# A helical minibinder against a carrier domain from Alkalilimnicola ehrlichii

A phenylalanine sits in the middle of this binding site, on a helix that also presents a leucine, a methionine and several acidic side chains. The target is a carrier domain-containing protein from Alkalilimnicola ehrlichii, possibly just one domain of it, and the binder is a 78-residue helical miniprotein.

Target sequence: MNIEALARAKTTETSQMDLLSRQVEELISHVLGRTLTISPEKRLAEDLHFDSLKMFDLMMLLEEKFDILIPVGEIYHIETVHDLVQAVANLDPQLEPTDMQA

Starting binder: SSPEERERQEAAFRELMRIAEDVLEELKRERAEPSPEELKAMLEERIREAGLEVTPDQLAVATRWLAYHVRKAAAARQ

Structure prediction before any mutation:
């Protein structure tokens, strides 16, 4: 077993998730029309004041950026920024396969 | 606008997206690829039939959603 290869794989996964989080946060800021410090526990509706129209605008931007399809039913289950990042990571085939919850 | 009006608009948009999902599933079964303009017209007809009142922005979002998903479904068949 190659410990160094495993360590590199974990580092690559962490960097991919950090990049993904920043990309998602940038799209959130774009939809809101302002630059914000956005933490993973922020709730899109309650804390960031997304209504359904903004939510679908955001989802479509994510679908275009990452070339994914987000089912409408999944959209209604997304509550926090963390939930959104996880949903994109689970749906994006370009991310390296990791043991993220599928 | 009042909380009641916001609630009515949210309910209308949820119904519009259910209609768009129904249209998408029909188009997928038929393997049809209408233009975005045709998709908008299909949604407008369904909105009228349902007696639904939606804003132009809501219709635009639903139309873009439907056009994107129709395109992706067609690409998946390739």
């Amino acid at each position: 077993m190659n410990i160094e290869a495993l360590a590199r794989a974990k580092t690559t996964e962490t960097s991919q998730m950090d990049l993904l989080s920043r990309q998602v946060e940038e799209l959130i800021s774009h939809v809101l029309g302002r630059t914000l410090t956005i933490s993973p526990e922020k709730r899109l509706a309650e804390d960031l004041h997304f209504d359904s129209l903004k939510m679908f605008d955001l989802m479509m931007l994510l679908e275009e950026k990452f070339d994914i399809l987000i089912p409408v039913g999944e959209i209604y289950h997304i509550e926090t920024v963390h939930d959104l990042v996880q949903a994109v990571a689970n749906l994006d085939p370009q991310l390296e396969p990791t043991d993220m919850q599928a | 606008s009042s909380p009641e009006e916001r609630e009515r608009q949210e309910a209308a948009f949820r119904e519009l997206m259910r209609i768009a999902e129904d249209v998408l599933e029909e188009l997928k079964r038929e393997r049809a690829e209408p233009s975005p303009e045709e998709l908008k017209a299909m949604l407008e007809e369904r909105i009228r039939e349902a007696g639904l009142e939606v804003t132009p922005d809501q219709l635009a979002v639903a139309t873009r959603w439907l056009a994107y998903h129709v395109r992706k479904a067609a690409a998946a068949r390739q």

All structures here are computed, and every change in binding reflects a prediction model's assessment of the interface, not a measurement.

The phenylalanine is the target's F56, and the binder's F13, M17 and W65 gather around it. Binder helix 1 also reaches the target's S52, V72 and Y76. Helix 3 runs from the target's L53, past D57, M60, E63 and E64, to a loop spanning D67 to I70. Each candidate is made from, and compared with, the best design so far, which we call the baseline.

## The E63 edge and its adjoining loop

We begin with H69R in binder helix 3, where the histidine makes a hydrogen bond to the target's E63. Predicted affinity rises, and this candidate becomes the baseline. The arginine forms a salt bridge with E63, lies against the target's L69 and hydrogen-bonds to the backbone of I70. Its length and positive charge probably let it serve both the acid and the loop.

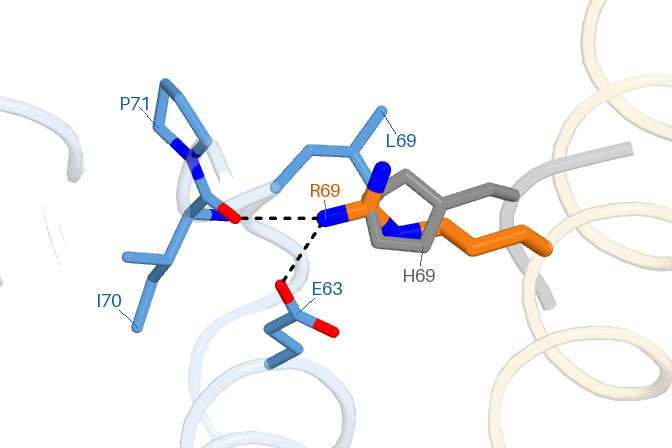
H69R beside the target's E63, L69 and I70, with the old side chain in gray, the new one in orange and target residues in blue. The close-ups each come from a single predicted structure, whose polar contacts are dashed; a bond that most other predictions lack is treated as absent in the text.

R69I puts a branched hydrocarbon in place of that arginine, which links E63 to the loop. The modelled interface deteriorates sharply. Isoleucine only grazes the target's L69 and can make neither polar interaction, which likely accounts for the drop. Elsewhere, binder M17 gains contact with V72 and binder V61 with F56, while binder Q58 loses the target's L53.

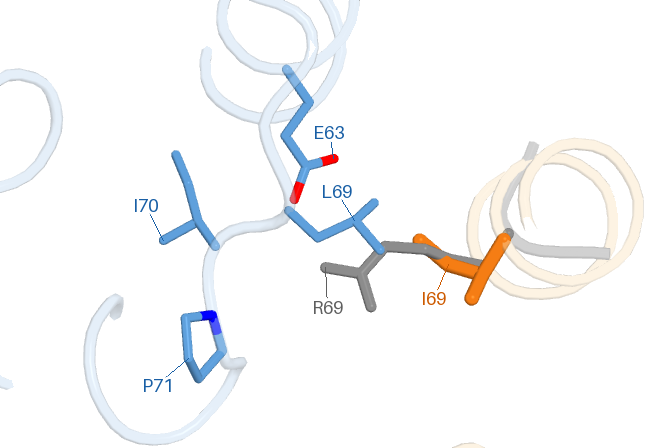
R69I with the target's E63, L69 and I70.

## Around V72, the loop and L53

In binder helix 1, E21Y replaces a glutamate that rests against the target's V72. By the model, this candidate is much less likely to bind. The tyrosine finds no stable partner, so the ring may be a poor fit here. Farther along the helix, binder E10 makes additional contact with S52 but also approaches the target's D51, a possible source of repulsion.

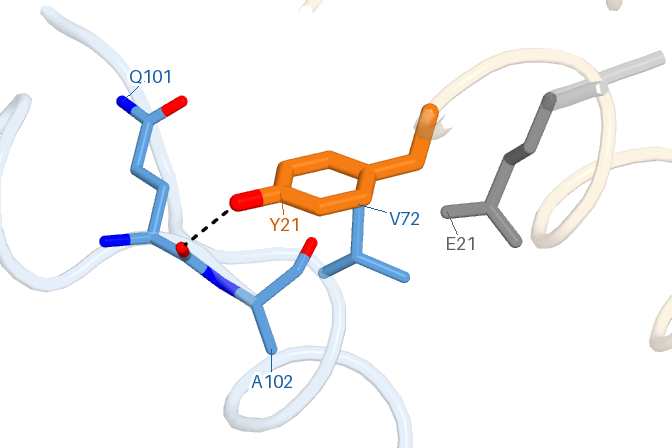
E21Y with the target's V72, Q101 and A102.

R69D reverses the charge of the binder residue that pairs with the target's E63 and binds the loop. Predicted affinity falls steeply. Aspartate still touches the target's L69, and binder M17 picks up V72, but the backbone hydrogen bond is gone and a negative charge now sits near E63. An attraction has presumably become a repulsion.

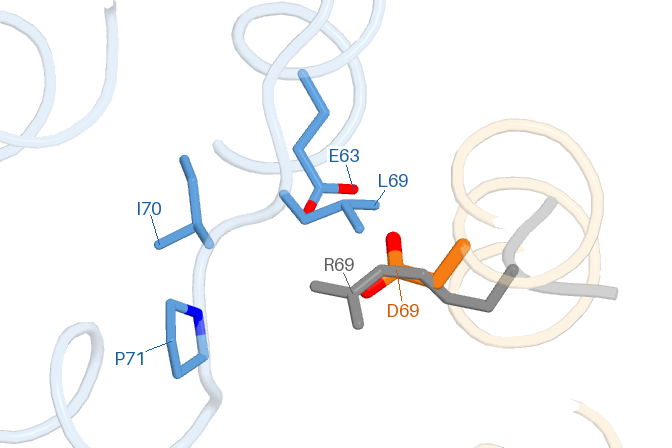
R69D with the target's E63, L69 and I70.

Q58N shortens a glutamine in binder helix 3 that, in the baseline, leans on the target's L53. The replacement is predicted to be deleterious. Asparagine keeps the amide but hardly reaches the leucine, and binder W65 loses its contact with M60. The extra methylene of glutamine seems to provide useful reach.

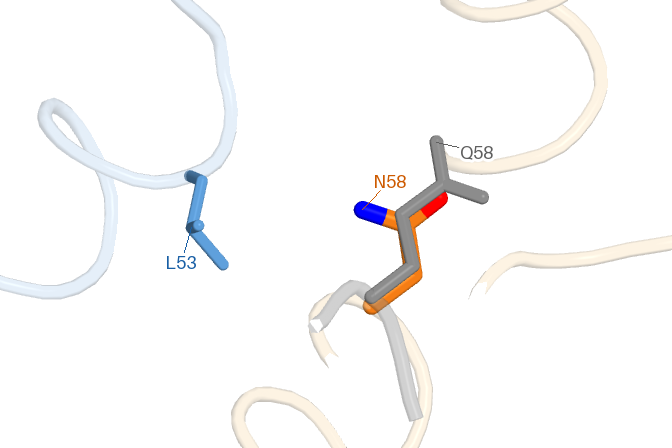
Q58N with the target's L53.

With R69V, a small nonpolar side chain takes over from the arginine that meets the target's E63, L69 and I70. The model finds binding far less likely. Valine does sit against L69, but without the salt bridge or the backbone hydrogen bond, that contact appears insufficient.

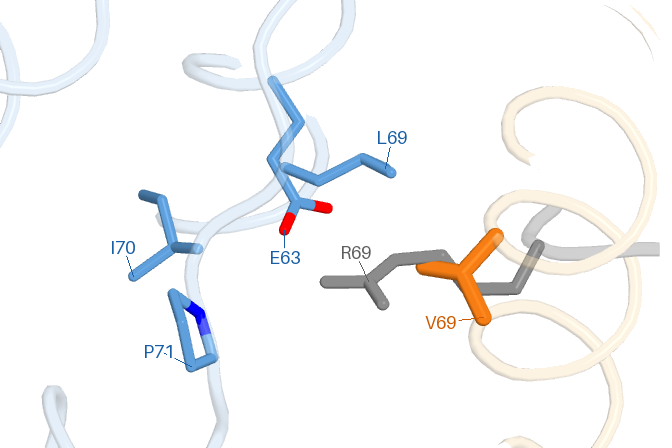
R69V with the target's E63, L69 and I70.

## The helical face and its borders

F13Y adds a hydroxyl to the ring in binder helix 1 that nestles among the target's S52, L53 and F56. Predicted affinity falls a long way. Tyrosine touches the same residues, so the contacts do not explain the result. One possibility is that the hydroxyl is costly to accommodate in a largely nonpolar spot.

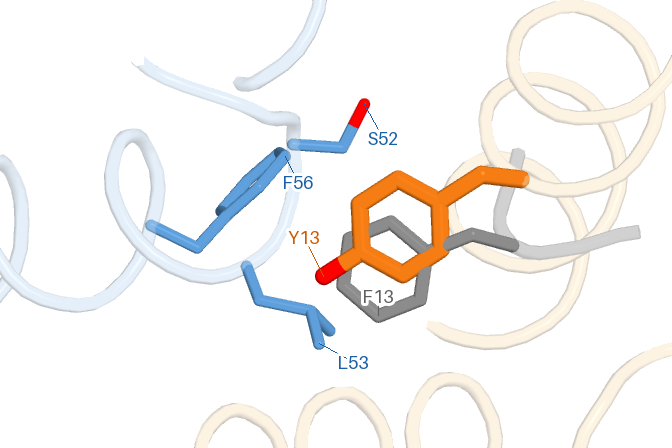
F13Y with the target's S52, L53 and F56.

R69L offers leucine in place of the binder arginine that spans the target's E63 and the loop. This is predicted to be strongly deleterious. Leucine retains only the contact with the target's L69. Taken with isoleucine and valine, it suggests that the missing polar interactions matter more than the shape of the hydrocarbon.

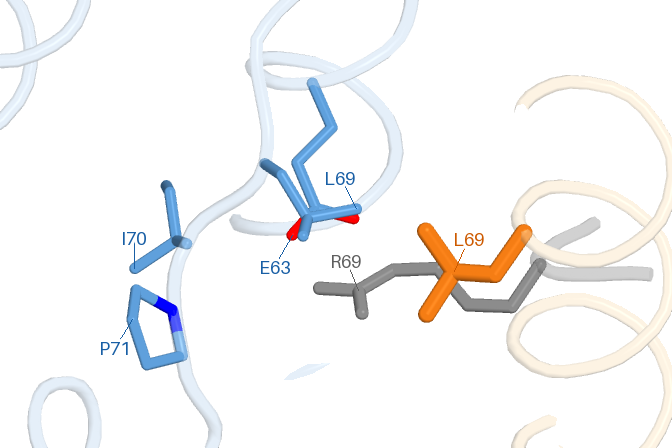
R69L with the target's E63, L69 and I70.

Next door in the binder, Y68L removes a tyrosine that lies over the target's E63 and E64 and hydrogen-bonds to their backbone. The modelled interface improves, and the baseline now carries H69R/Y68L. Leucine gives up the hydrogen bonds, stays against E64 and gains contact with M60. A compact nonpolar side chain beside the methionine plausibly extends the hydrophobic centre of the interface, outweighing what the tyrosine provided.

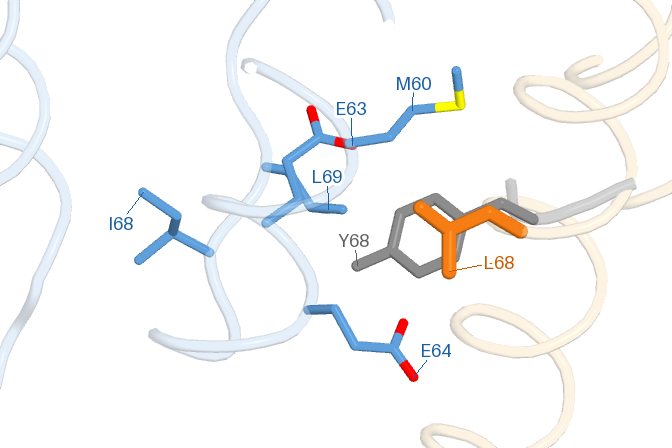
Y68L with the target's M60, E63 and E64.

V61T swaps a methyl for a hydroxyl on the binder helix 3 valine that touches the target's L53. Predicted affinity is essentially unchanged, and the baseline keeps its valine. Threonine has nearly the same shape and preserves the L53 contact, so a little polarity seems acceptable here.

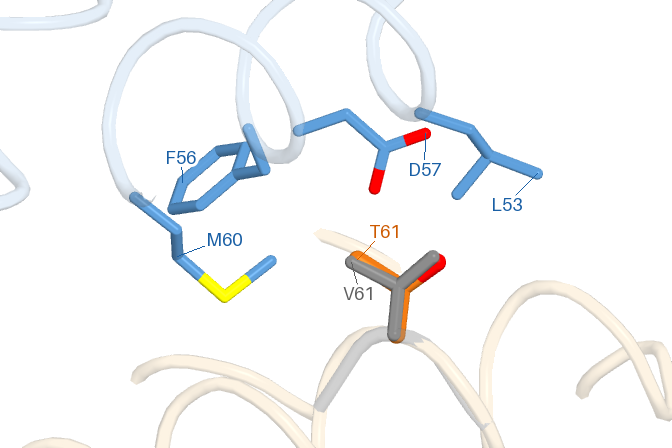
V61T with the target's L53, F56, D57 and M60.

## Near S52 and outside the contact surface

E10I replaces the glutamate in binder helix 1 that hydrogen-bonds to the target's S52. By the model, the candidate is less likely to bind. Isoleucine cannot accept that bond and makes no lasting contact of its own, which is the simplest explanation.

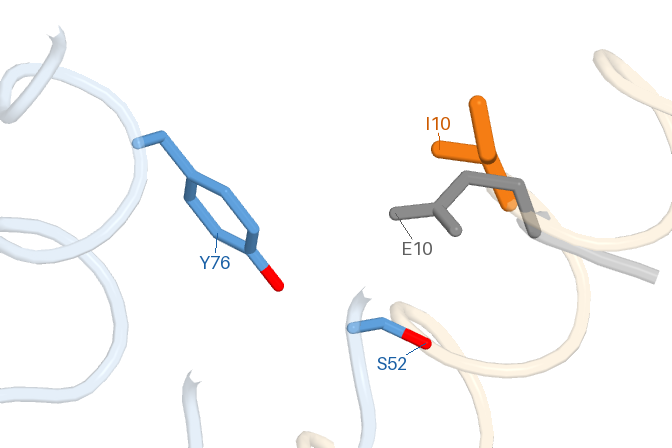
E10I with the target's S52 and Y76.

A41G removes the methyl group from an alanine in binder helix 2 that has no regular contact with the target. The replacement is predicted to be neutral and is not carried forward. Glycine makes no contact either. It generally destabilizes helices, but any such cost does not show in the modelled interface.

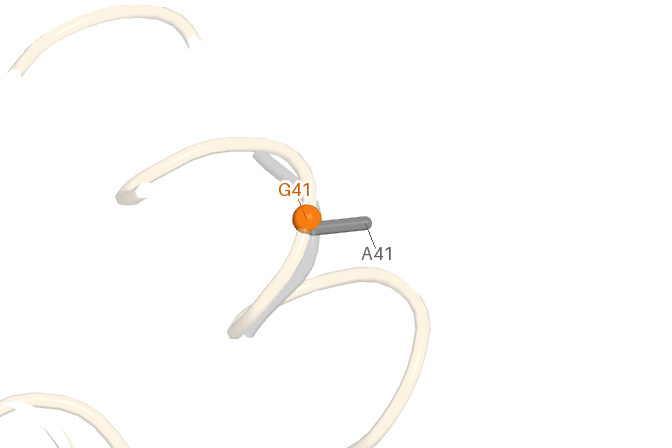
A41G, with no target residue near enough to be drawn.

Early in binder helix 1, E7A trims a glutamate that likewise lacks a consistent partner on the target. The modelled interface holds about level, so the baseline stands. Alanine also stays clear of the target, and the charge here appears to contribute little.

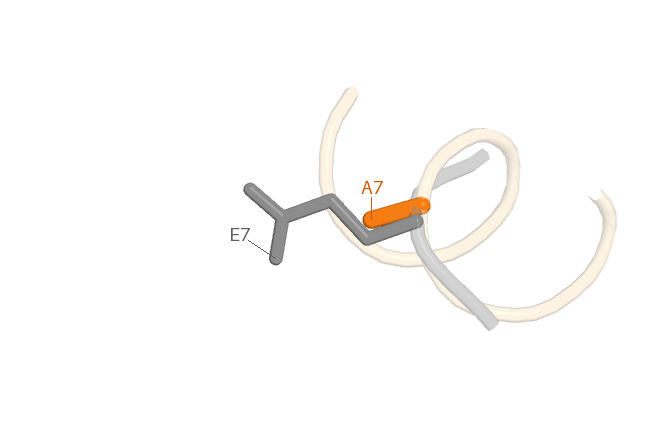
E7A, with no target residue near enough to be drawn.

## Across from D57 and M60

V61Y puts a large aromatic ring where the binder's valine meets the target's L53. Predicted affinity falls markedly. The tyrosine touches L53, F56, D57 and M60 and hydrogen-bonds to the backbone of F56, but binder W65 loses F56 and binder Q58 loses L53. Since threonine is tolerated, bulk is the likely problem: the ring seems to gain its contacts at its neighbours' expense.

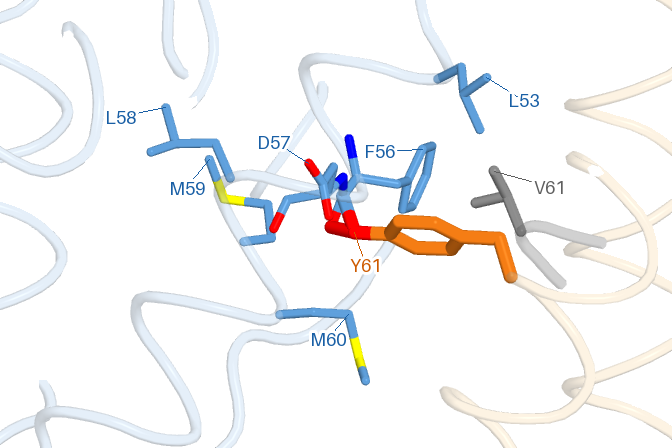
V61Y with the target's L53, F56, D57 and M60.

R64I replaces an arginine in binder helix 3 that forms a salt bridge with the target's D57 and lies along M60. The modelled interface deteriorates badly. Isoleucine keeps the M60 contact but not the bridge, and the separate salt bridge between binder K72 and the target's D67 also disappears. These losses alone do not establish the cause.

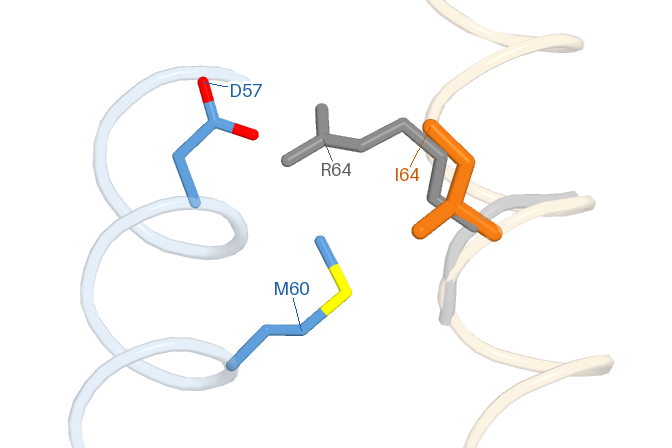
R64I with the target's D57 and M60.

R64D turns the same arginine, with its D57 bridge and M60 contact, into an acid. By the model, binding is about as likely as before, and arginine stays in the baseline. Aspartate also touches M60 and lacks the bridge, so losing D57 cannot by itself explain the isoleucine result. The position may prefer a polar side chain, or isoleucine's branching may disturb how the helix sits.

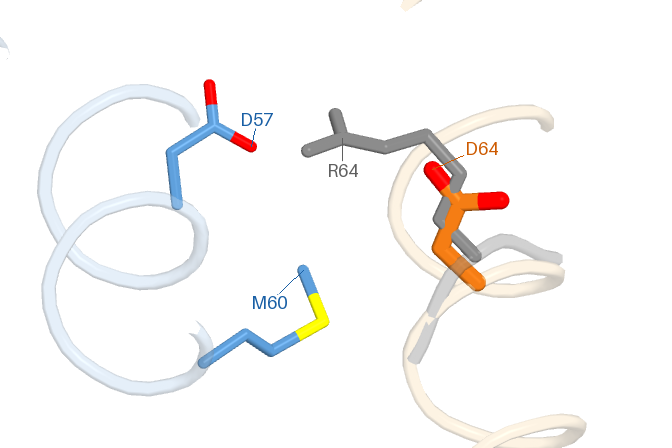
R64D with the target's D57 and M60.

## What the target wants

The best design overall is H69R/Y68L. Its interface is modelled with confidence, and its predicted binding is far better than that of the starting design.

Final binder: SSPEERERQEAAFRELMRIAEDVLEELKRERAEPSPEELKAMLEERIREAGLEVTPDQLAVATRWLALRVRKAAAARQ

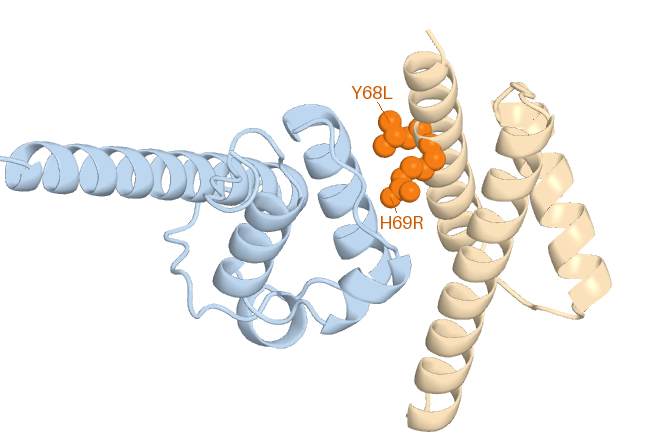
The whole final complex, with the target in pale blue, the binder in pale orange and the side chains changed by H69R/Y68L as orange spheres.

The predictions favor a nonpolar centre with well-placed polar groups at its edges. In the centre, binder F13, M17 and W65 cover the target's F56, although only F13 is tested, and there phenylalanine is strongly preferred to tyrosine. Binder position 68 does better with leucine against M60 than with tyrosine. Position 61 wants something small beside L53, either valine or threonine, and position 58 prefers glutamine's reach to asparagine's.

At the edges, the model favors arginine at binder position 69, where it engages both the target's E63 and the backbone of I70. It also favors keeping binder E10 as a partner for S52 and E21 beside V72. Position 64 accepts arginine or aspartate, so its salt bridge looks dispensable, while positions 7 and 41 tolerate the smaller residues tried.

The replacements to avoid, by these predictions, are aliphatic or acidic side chains at binder position 69, tyrosine at 13, 21 or 61, and isoleucine at 10 or 64.